The target is a PAS domain-containing protein from Methanospirillum.

Target sequence: MEYGNLIFDGIIFDDTDRRKRDELVRLLAKISDEFPASVTVHDYDGNMLYANEQTFLLHGYTSQEFLSKNLHELDALESEQLINERMKMLQERNEIEFDAEHYHKNGSIIPLHVFVKKIAWEGKDVLLSIATRLTP

Starting nanobody, with both chains numbered sequentially from their first residue: QVQLQESGGGLVQPGGSLRLSCAASGSSISSYNMGWYRQAPGKQREPVAISYPSGITRYAEPVKGRFTISRDNAQNKVYLQMNSLKPEDTAVYYCWLRIGYAGSESWGQGTQVTVSS

Modelled complex:
């Protein structure tokens, strides 16, 4: 434990609360990185704001390489013709699911099941995407 | 609003080549997704080739190895070089752009490409 009287514990509580917050942030980051699916957050322009470790492993990129990319650089061509319908449904439902394909860094196709949800972050709407590799 | 104007369509024999050009006006295309769609009679419009601002290009499977998309940001133009043309490539070809991943789209009026013997 911390220390003697409540006044000192109050000061320690402030430092202890910061320590507990830092520990929680580390745990949440670990959970995200161990989660067995690709987790990304991107803006409406497709710029990556966040991606977990499984996203990098799935696509064959380093974190630096992946986070510098726009989402359309990963999508197969077929997705371009579907984006308007998907965005319309997302506006109506705040969340959608669909099957899609991404390109691995080596050029191969990654078949995915994708869940997208609109979430609020710092006063803006952003898109949370969870993608699971489809396997036979 | 960006306006798109296609040119270069026409009648060509199987095995021939055509080069489509798309001139954009109203804004620079350097940051836009640019490309070509086509619509054959009785079919839905489908993507053919797309050029992304990063320099990445994507092609529909039936045209891979035969078609090449390129862009000239200085002249605000996008091109589609179509080689080894087949009757199945007969369609109206539309220049297309999209601002960002989920942004506004613009379409040209279309240019007819007809491949027949």
């Amino acid at each position: 434990m911390e220390y003697g009287n409540l006044i000192f514990d109050g000061i320690i509580f402030d430092d202890t609360d910061r320590r507990k917050r830092d520990e929680l942030v580390r745990l949440l980051a670990k959970i995200s990185d161990e989660f067995p699916a690709s987790v990304t957050v991107h803006d409406y322009d497709g710029n990556m704001l966040y991606a977990n470790e499984q996203t990098f492993l799935l696509h064959g990129y380093t974190s630096q390489e992946f986070l510098s990319k726009n989402l359309h650089e990963l999508d197969a061509l077929e997705s371009e013709q579907l984006i308007n319908e998907r965005m319309k449904m997302l506006q109506e439902r705040n969340e959608i699911e669909f099957d899609a394909e991404h390109y691995h860094k080596n050029g191969s196709i990654i078949p995915l099941h994708v869940f997208v949800k609109k979430i609020a972050w710092e006063g803006k709407d952003v898109l949370l995407s969870i993608a699971t590799r489809l396997t036979p | 609003q960006v306006q798109l104007q296609e040119s270069g369509g026409g009648l060509v024999q199987p095995g021939g080549s055509l080069r489509l050009s798309c001139a954009a006006s109203g804004s620079s295309i350097s940051s836009y997704n640019m490309g070509w769609y086509r619509q054959a009679p009785g079919k839905q419009r489908e993507p053919v080739a797309i050029s992304y601002p990063s320099g990445i290009t994507r092609y529909a499977e039936p045209v891979k190895g035969r078609f090449t998309i390129s862009r000239d940001n200085a002249q605000n133009k996008v091109y589609l070089q179509m080689n080894s043309l087949k009757p199945e490539d007969t369609a109206v070809y539309y220049c297309w752009l999209r601002i960002g991943y989920a942004g506004s789209e613009s379409w040209g009026q279309g240019t007819q490409v007809t491949v027949s013997s």

No binding was measured for anything described here: the structures and the outcomes alike are computed predictions.

## Variant 1: W96Y

Trp96, in the binder's CDR3, lay at the edge of the interface and made only slight contact with the target's Glu80. The replacement kept an aromatic ring but made it smaller and gave it a hydroxyl group.

Following W96Y, the complex with the target was predicted to be about equally stable, so the current lead remained the starting design. Tyr96 formed a hydrogen bond to Glu80, while the binder's Tyr52 lost its packing against that same residue. The gain and the loss may roughly have cancelled.

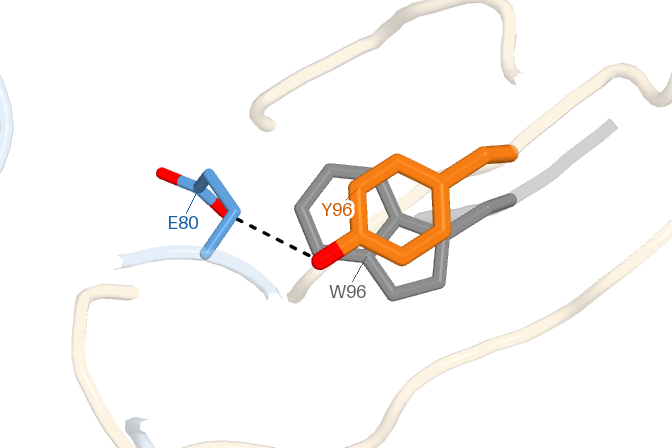
Close-up of W96Y beside the target's Glu80, with the old side chain in gray, the new one in orange and the target in blue. Throughout, dashed lines are the polar contacts of just the one model drawn; some don't hold up in repeat predictions, and the text doesn't count them.

## Variant 2: Y59H

Tyr59, in CDR2, sat at the rim of the interface, where it just reached the target's Leu77. The replacement exchanged its phenol ring for the smaller, more polar imidazole of histidine.

Against the target, Y59H made for a binder predicted to be much the same, and it was not carried forward. His59 touched Leu77 as lightly as Tyr59 had, and Tyr52 gained a side-chain hydrogen bond to the backbone of His72. A residue with so little contact probably had little to lose.

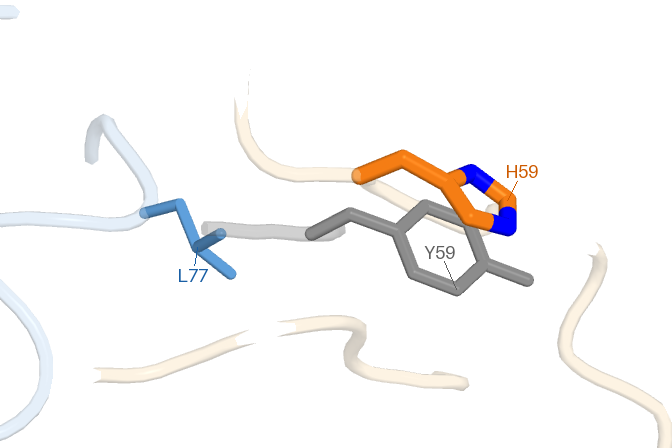
Close-up of Y59H beside the target's Leu77.

## Variant 3: R98E, Y101N and A102T

These three replacements fell together in CDR3. Arg98 formed a salt bridge with the target's Glu80. Tyr101 lay against Asp45, Gly46, Leu71, His72 and Ile83 and hydrogen-bonded to Asp75. Ala102 rested on Met87.

In this variant, recognition of the target was predicted to be far poorer, and the current lead stood. The model gave no placement reliable enough for new contacts to be read. Glu98 would have brought a negative charge towards Glu80, a likely source of repulsion, but the three effects cannot be separated.

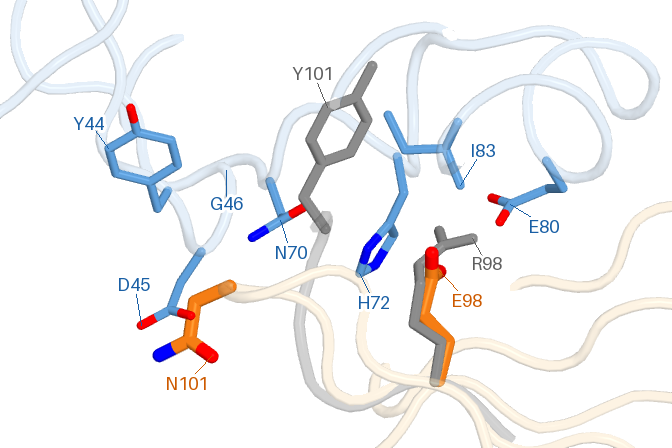
Close-up of R98E and Y101N, laid onto the earlier design's pose, near the target's Tyr44, Asp45, His72, Glu80 and Ile83.

## Variant 4: Y101L

Here Tyr101 was replaced alone. In the current lead, still the starting design, it had the broad set of contacts just described, including the hydrogen bond to Asp75.

After Y101L, the binder was expected to show rough parity in affinity with the current lead, and the replacement was not kept. Leu101 lost the bond to Asp75 but packed against Tyr44, Asp45, His72, Ile83 and Met87, and its backbone paired with that of Tyr44. Nearby, Trp96 moved onto Glu80 and Arg98 bonded to Asn84, while Tyr52 gave up its contacts with Glu80. Leucine's greasy side chain could apparently still use this pocket, though without the polar bond.

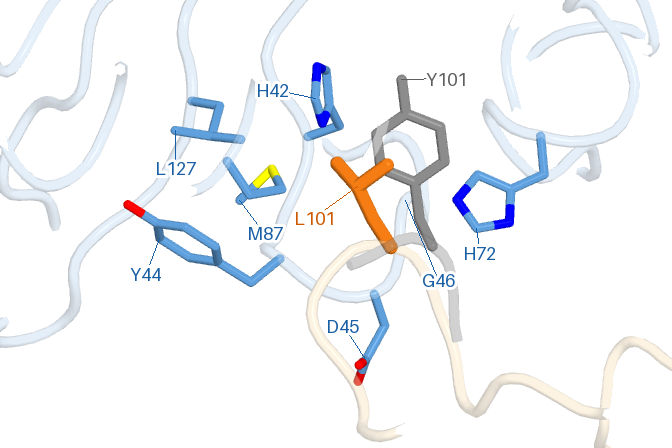
Close-up of Y101L among the target's Tyr44, Asp45, Gly46, His72 and Met87.

## Variant 5: I56L

Ile56, in CDR2, packed against the target's Glu73. The replacement was a leucine, equal in size and equally nonpolar, but branched one carbon farther from the backbone.

With I56L in place, binding was predicted to rise, and the variant became the current lead. Leu56 kept the contact with Glu73, and the backbone of Gly103 gained a hydrogen bond to Asn84. Since size and polarity were unchanged, the benefit probably came from the side chain's shape.

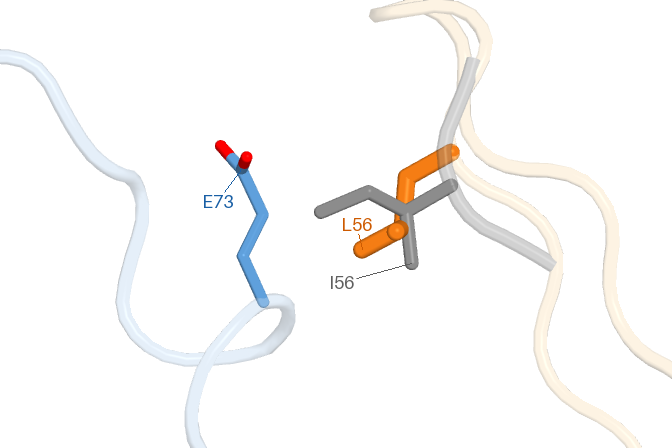
Close-up of I56L beside the target's Glu73.

## Variant 6: I50D, R58P and Y59Q

All three positions belong to CDR2 or its edge. Ile50 packed on the target's Leu77 and Glu80. Arg58 hydrogen-bonded through its side chain to the backbone of Glu73 and lay against Tyr103. Tyr59 only brushed Leu77.

Following these replacements, the complex with the target was predicted to be far less stable, and I56L alone was retained. No dependable pose emerged, so the new contacts are unknown. Asp50 would have placed a negative charge in a nonpolar spot close to Glu80, which was probably unfavorable, though the blame cannot be divided among the three.

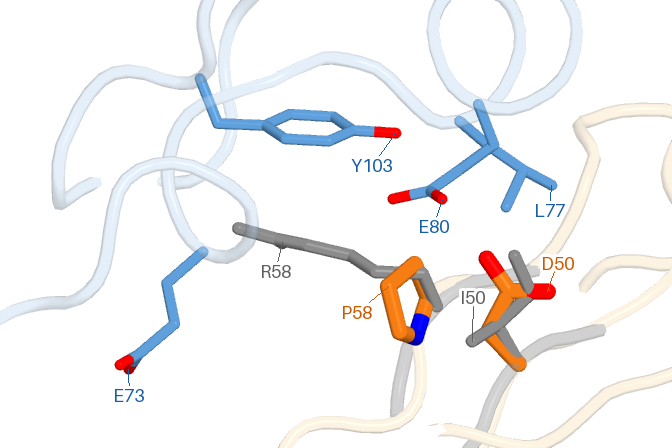
Close-up of I50D and R58P, laid onto the earlier design's pose, near the target's Glu73, Leu77, Glu80 and Tyr103.

## Variant 7: I50F

This variant returned to Ile50 alone, which was still packed between the target's Leu77 and Glu80. The replacement remained nonpolar but was larger and aromatic.

Against the target, I50F made for a binder predicted to be worse, and Ile50 stayed. Phe50 touched the same two residues, so the contacts do not explain the drop. The extra bulk may have fitted poorly.

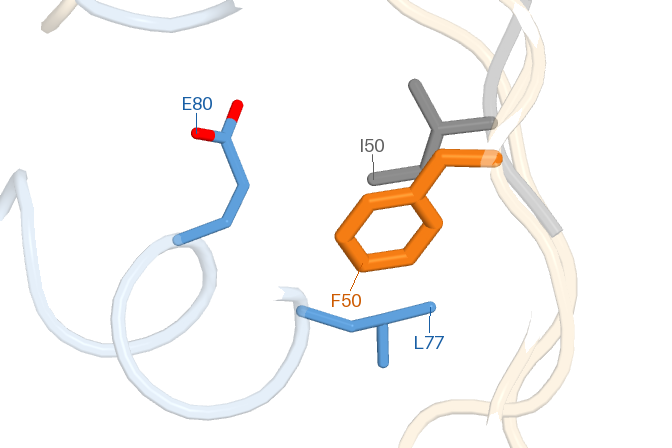
Close-up of I50F between the target's Leu77 and Glu80.

## Variant 8: I50L, L56M and Y101L

Three nonpolar replacements were combined. Ile50 packed on Leu77 and Glu80, and Leu56 on Glu73. Tyr101 now also reached Met87, in addition to its earlier contacts and its bond to Asp75.

In this variant, recognition of the target was predicted to be far poorer, and the current lead was unchanged. Leu50 and Met56 kept their old contacts. Leu101 paired with the backbone of Tyr44 but lost the bond to Asp75, and Tyr52 and Arg98 each gave up hydrogen bonds involving Glu80. That loss of polar contacts may have contributed, but which replacement mattered most is unresolved.

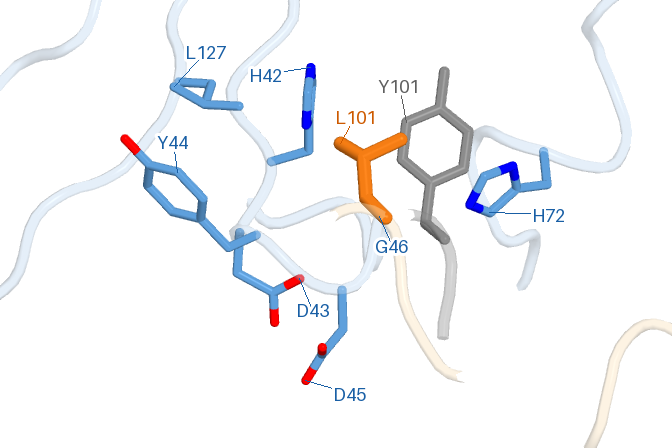
Close-up of Y101L, one of the three replacements, near the target's Tyr44, Asp45, Gly46 and His72.

## Variant 9: S104P

Ser104, near the end of CDR3, had no lasting contact with the target. The replacement exchanged a small, polar, flexible residue for a rigid one.

After S104P, the binder was expected to show a gain in affinity over the current lead, and it became the new one, now carrying I56L and S104P. Pro104 made no lasting contact either. Around it, Trp96 packed on Glu80, Pro47 reached Gln81, and Arg98 bonded to Asn84 instead of the backbone of Glu80, while Tyr52 let go of Glu80. Proline may have helped indirectly by stiffening the loop.

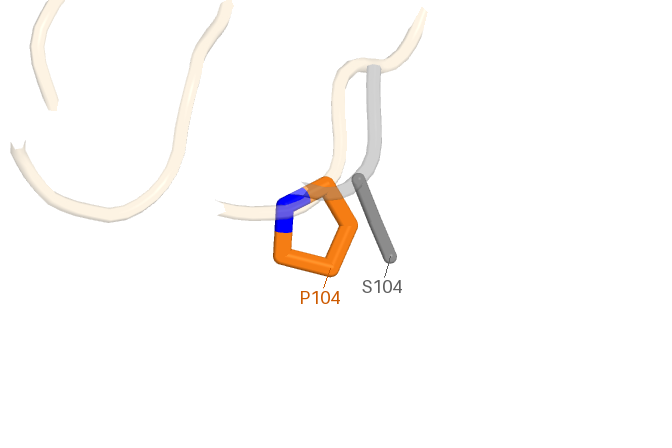
Close-up of S104P, with no target residue close enough to be drawn.

## Variant 10: Y52W, G103I and E105G

Tyr52, in CDR2, packed on the target's His72. In CDR3, Gly103 had no lasting contact, while Glu105 hydrogen-bonded to Asn84 but sat close to Glu80, which has the same charge.

With these three replacements in place, binding was predicted to rise, and all three were carried forward. Trp52 packed on His72 and Glu73 and hydrogen-bonded to His72. Ile103 still touched nothing steadily, and the backbone of Gly105 bonded to Glu80. Trp96 also gained a hydrogen bond to Glu80, although Ile50 lost its contact there and Tyr101 its packing on Asp45. Relief of the repulsion between Glu105 and Glu80 is a plausible factor, but the three contributions were never separated.

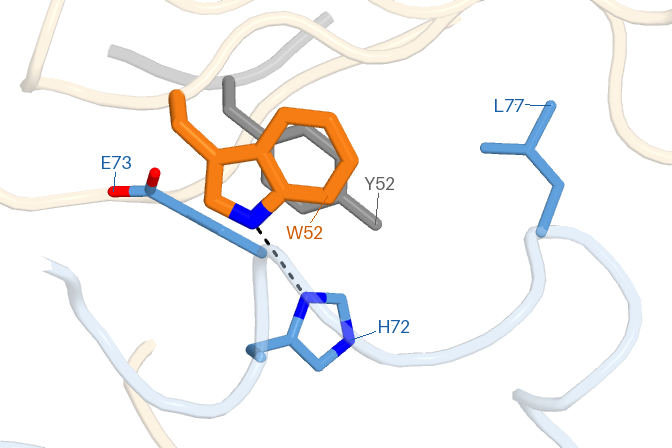
Close-up of Y52W near the target's His72, Glu73 and Leu77.

## Variant 11: L56S, R98Y and P104V

Leu56 packed on Glu73. Arg98 held its salt bridge with Glu80 and a hydrogen bond to Asn84, and Pro104 now lay against Asn84.

Following these replacements, the complex with the target was predicted to be far less stable, and the current lead held. No trustworthy pose was found. Tyr98 could not have replaced the positive charge facing Glu80, a probable cost, but the other two changes may have added to it.

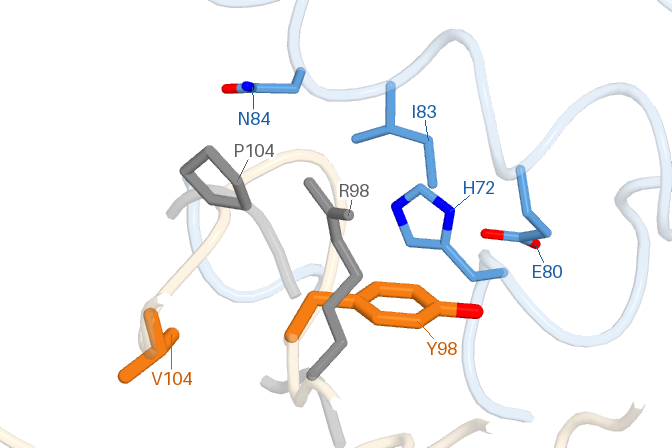
Close-up of R98Y and P104V near the target's His72, Glu80, Ile83 and Asn84.

## Variant 12: S54F, R98T and Y101I

Ser54, in CDR2, hydrogen-bonded to Glu73. Arg98 again bridged Glu80 and bonded to Asn84. Tyr101 packed on Gly46, Leu71, His72, Ile83 and Met87, with hydrogen bonds to Asp75 and the backbone of His72.

Against the target, this combination made for a binder predicted to be far worse, and none of it was kept. The model offered no reliable pose. All three replacements removed polar or charged groups that had bonded to the target, which probably hurt, in shares that cannot be assigned.

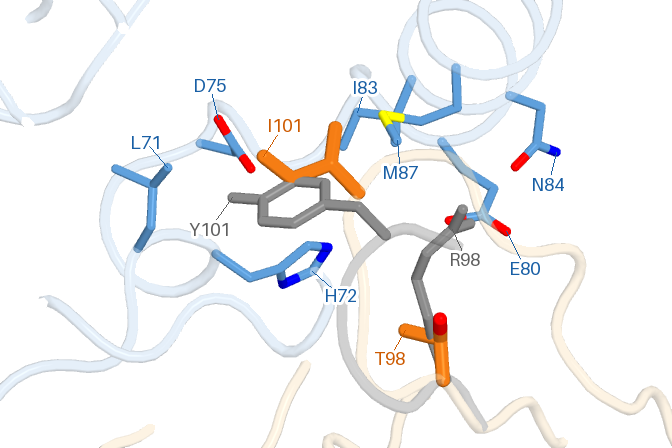
Close-up of R98T and Y101I, laid onto the earlier design's pose, near the target's His72, Asp75, Glu80 and Asn84.

## Variant 13: W52I, L56D and G105S

Trp52 packed on His72 and Glu73 and hydrogen-bonded to His72. Leu56 packed on Glu73, and the backbone of Gly105 bonded to Glu80.

In this variant, recognition of the target was predicted to be far poorer, and the current lead remained. The nanobody settled in a shifted position. Ile52 just grazed Glu73, Asp56 held no lasting contact, and Ser105 still bonded to Glu80. Asp56 probably suffered from sharing a negative charge with Glu73, but its effect was not isolated.

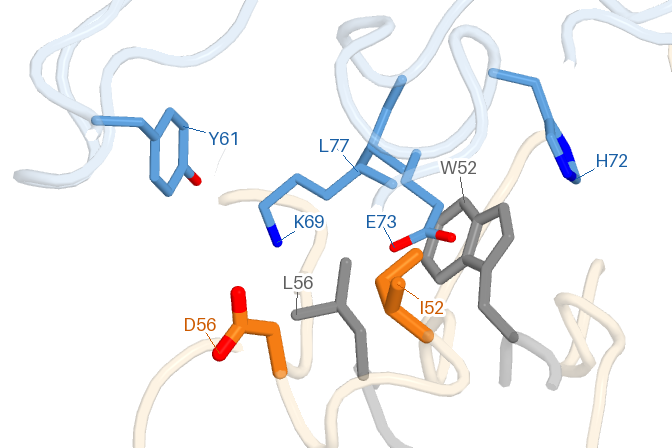
Close-up of W52I and L56D near the target's Tyr61, His72, Glu73 and Leu77.

## Variant 14: I50L, W52H and R58W

Ile50 packed on Leu77. Trp52 kept its contacts with His72 and Glu73, and Arg58 bonded to the backbone of Glu73 while lying against Leu77 and Tyr103.

After these replacements, the binder was expected to show a large loss in affinity relative to the current lead, which was retained. No pose could be trusted. Trp58 would have lacked arginine's positive charge beside an acidic stretch of the target, one likely cost among three possible ones.

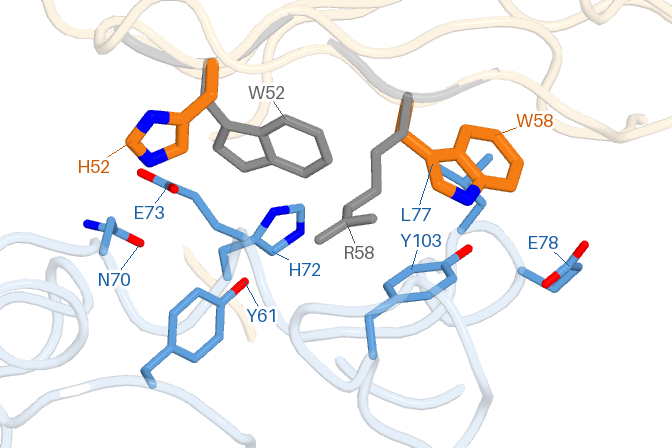
Close-up of W52H and R58W, laid onto the earlier design's pose, near the target's His72, Glu73, Leu77 and Tyr103.

## Variant 15: I99Y

Ile99, in CDR3, had no lasting contact with the target. The replacement was larger, aromatic and more polar.

With I99Y in place, binding was predicted to fall sharply, and Ile99 stayed. Tyr99 did reach Asp45, and Arg98 packed on His72, but Tyr37 lost its contact with Glu80. These modest shifts do not explain so large a drop; the bulkier ring may have disturbed the loop itself.

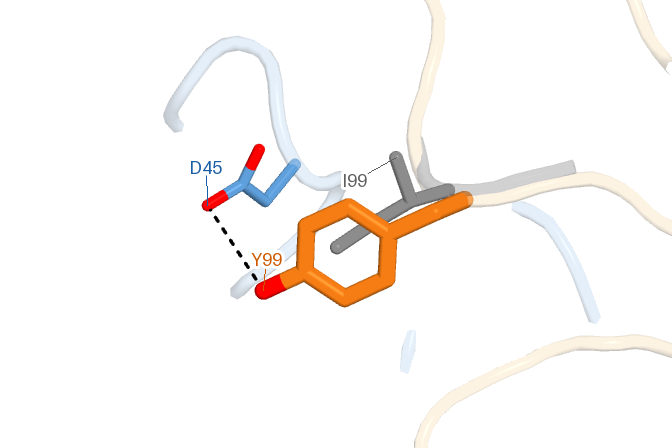
Close-up of I99Y beside the target's Asp45.

## Variant 16: L56F

Leu56 still packed on Glu73. The replacement introduced a larger, flat aromatic ring at this one position.

Following L56F, the complex with the target was predicted to be far less stable, and Leu56 was kept. No dependable pose was obtained, so the contacts give no explanation. Phenylalanine was probably too bulky for the space.

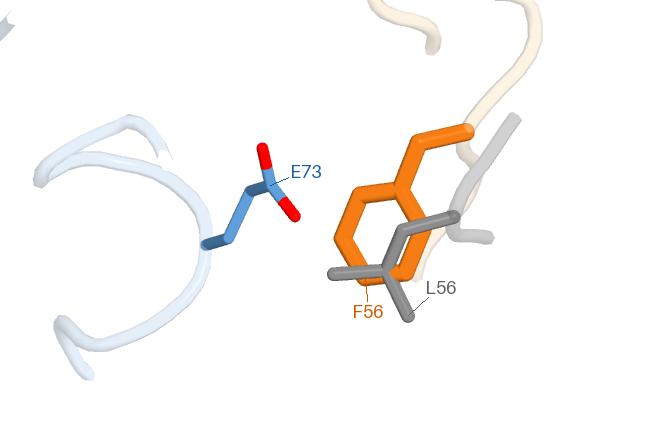
Close-up of L56F beside the target's Glu73.

## The final design

The best design overall was the one from variant 10, carrying Y52W, I56L, G103I, S104P and E105G. It was predicted to bind far better than the starting nanobody.

Final sequence: QVQLQESGGGLVQPGGSLRLSCAASGSSISSYNMGWYRQAPGKQREPVAISWPSGLTRYAEPVKGRFTISRDNAQNKVYLQMNSLKPEDTAVYYCWLRIGYAIPGSWGQGTQVTVSS

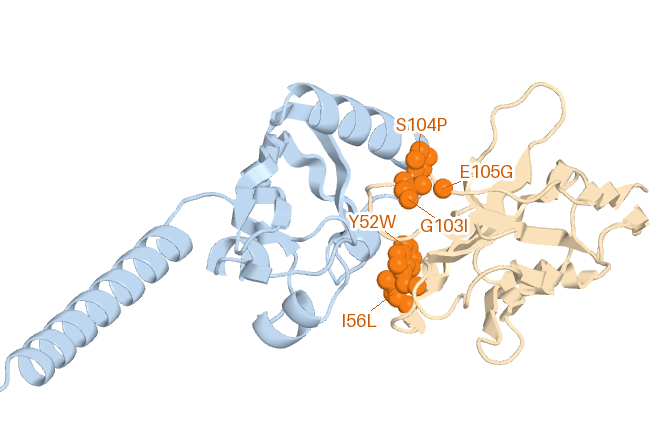
The whole final complex, with the target in pale blue, the binder in pale orange and the side chains that differ from the start as orange spheres.

## What this target wants from a binder

The site combines acidic residues, chiefly Glu73, Asp75 and Glu80, with nonpolar ones such as Leu71, Leu77, Ile83 and Met87. The predictions favor a binder that answers both.

Positive charge appears to matter at positions 98 and 58, where arginine meets Glu80 and the backbone of Glu73. Every variant that lost either one fell far behind, though always alongside other changes. New acids near Glu73 or Glu80 are best avoided, with the same caution.

In CDR2, the predictions favor compact, nonpolar side chains: isoleucine at 50, where phenylalanine alone did worse, and leucine at 56, which alone beat isoleucine and far outdid phenylalanine. Tryptophan suits position 52, although it arrived with two other changes.

In CDR3, tyrosine at 101 joins nonpolar packing to polar bonds. Leucine alone roughly matched it in the starting design, but replacements there failed in combinations. Position 96 accepted tryptophan or tyrosine about equally. Proline at 104 helped by itself, glycine at 105 came as part of a successful group, and isoleucine at 99 should stay, since tyrosine was costly even without a lost contact of its own.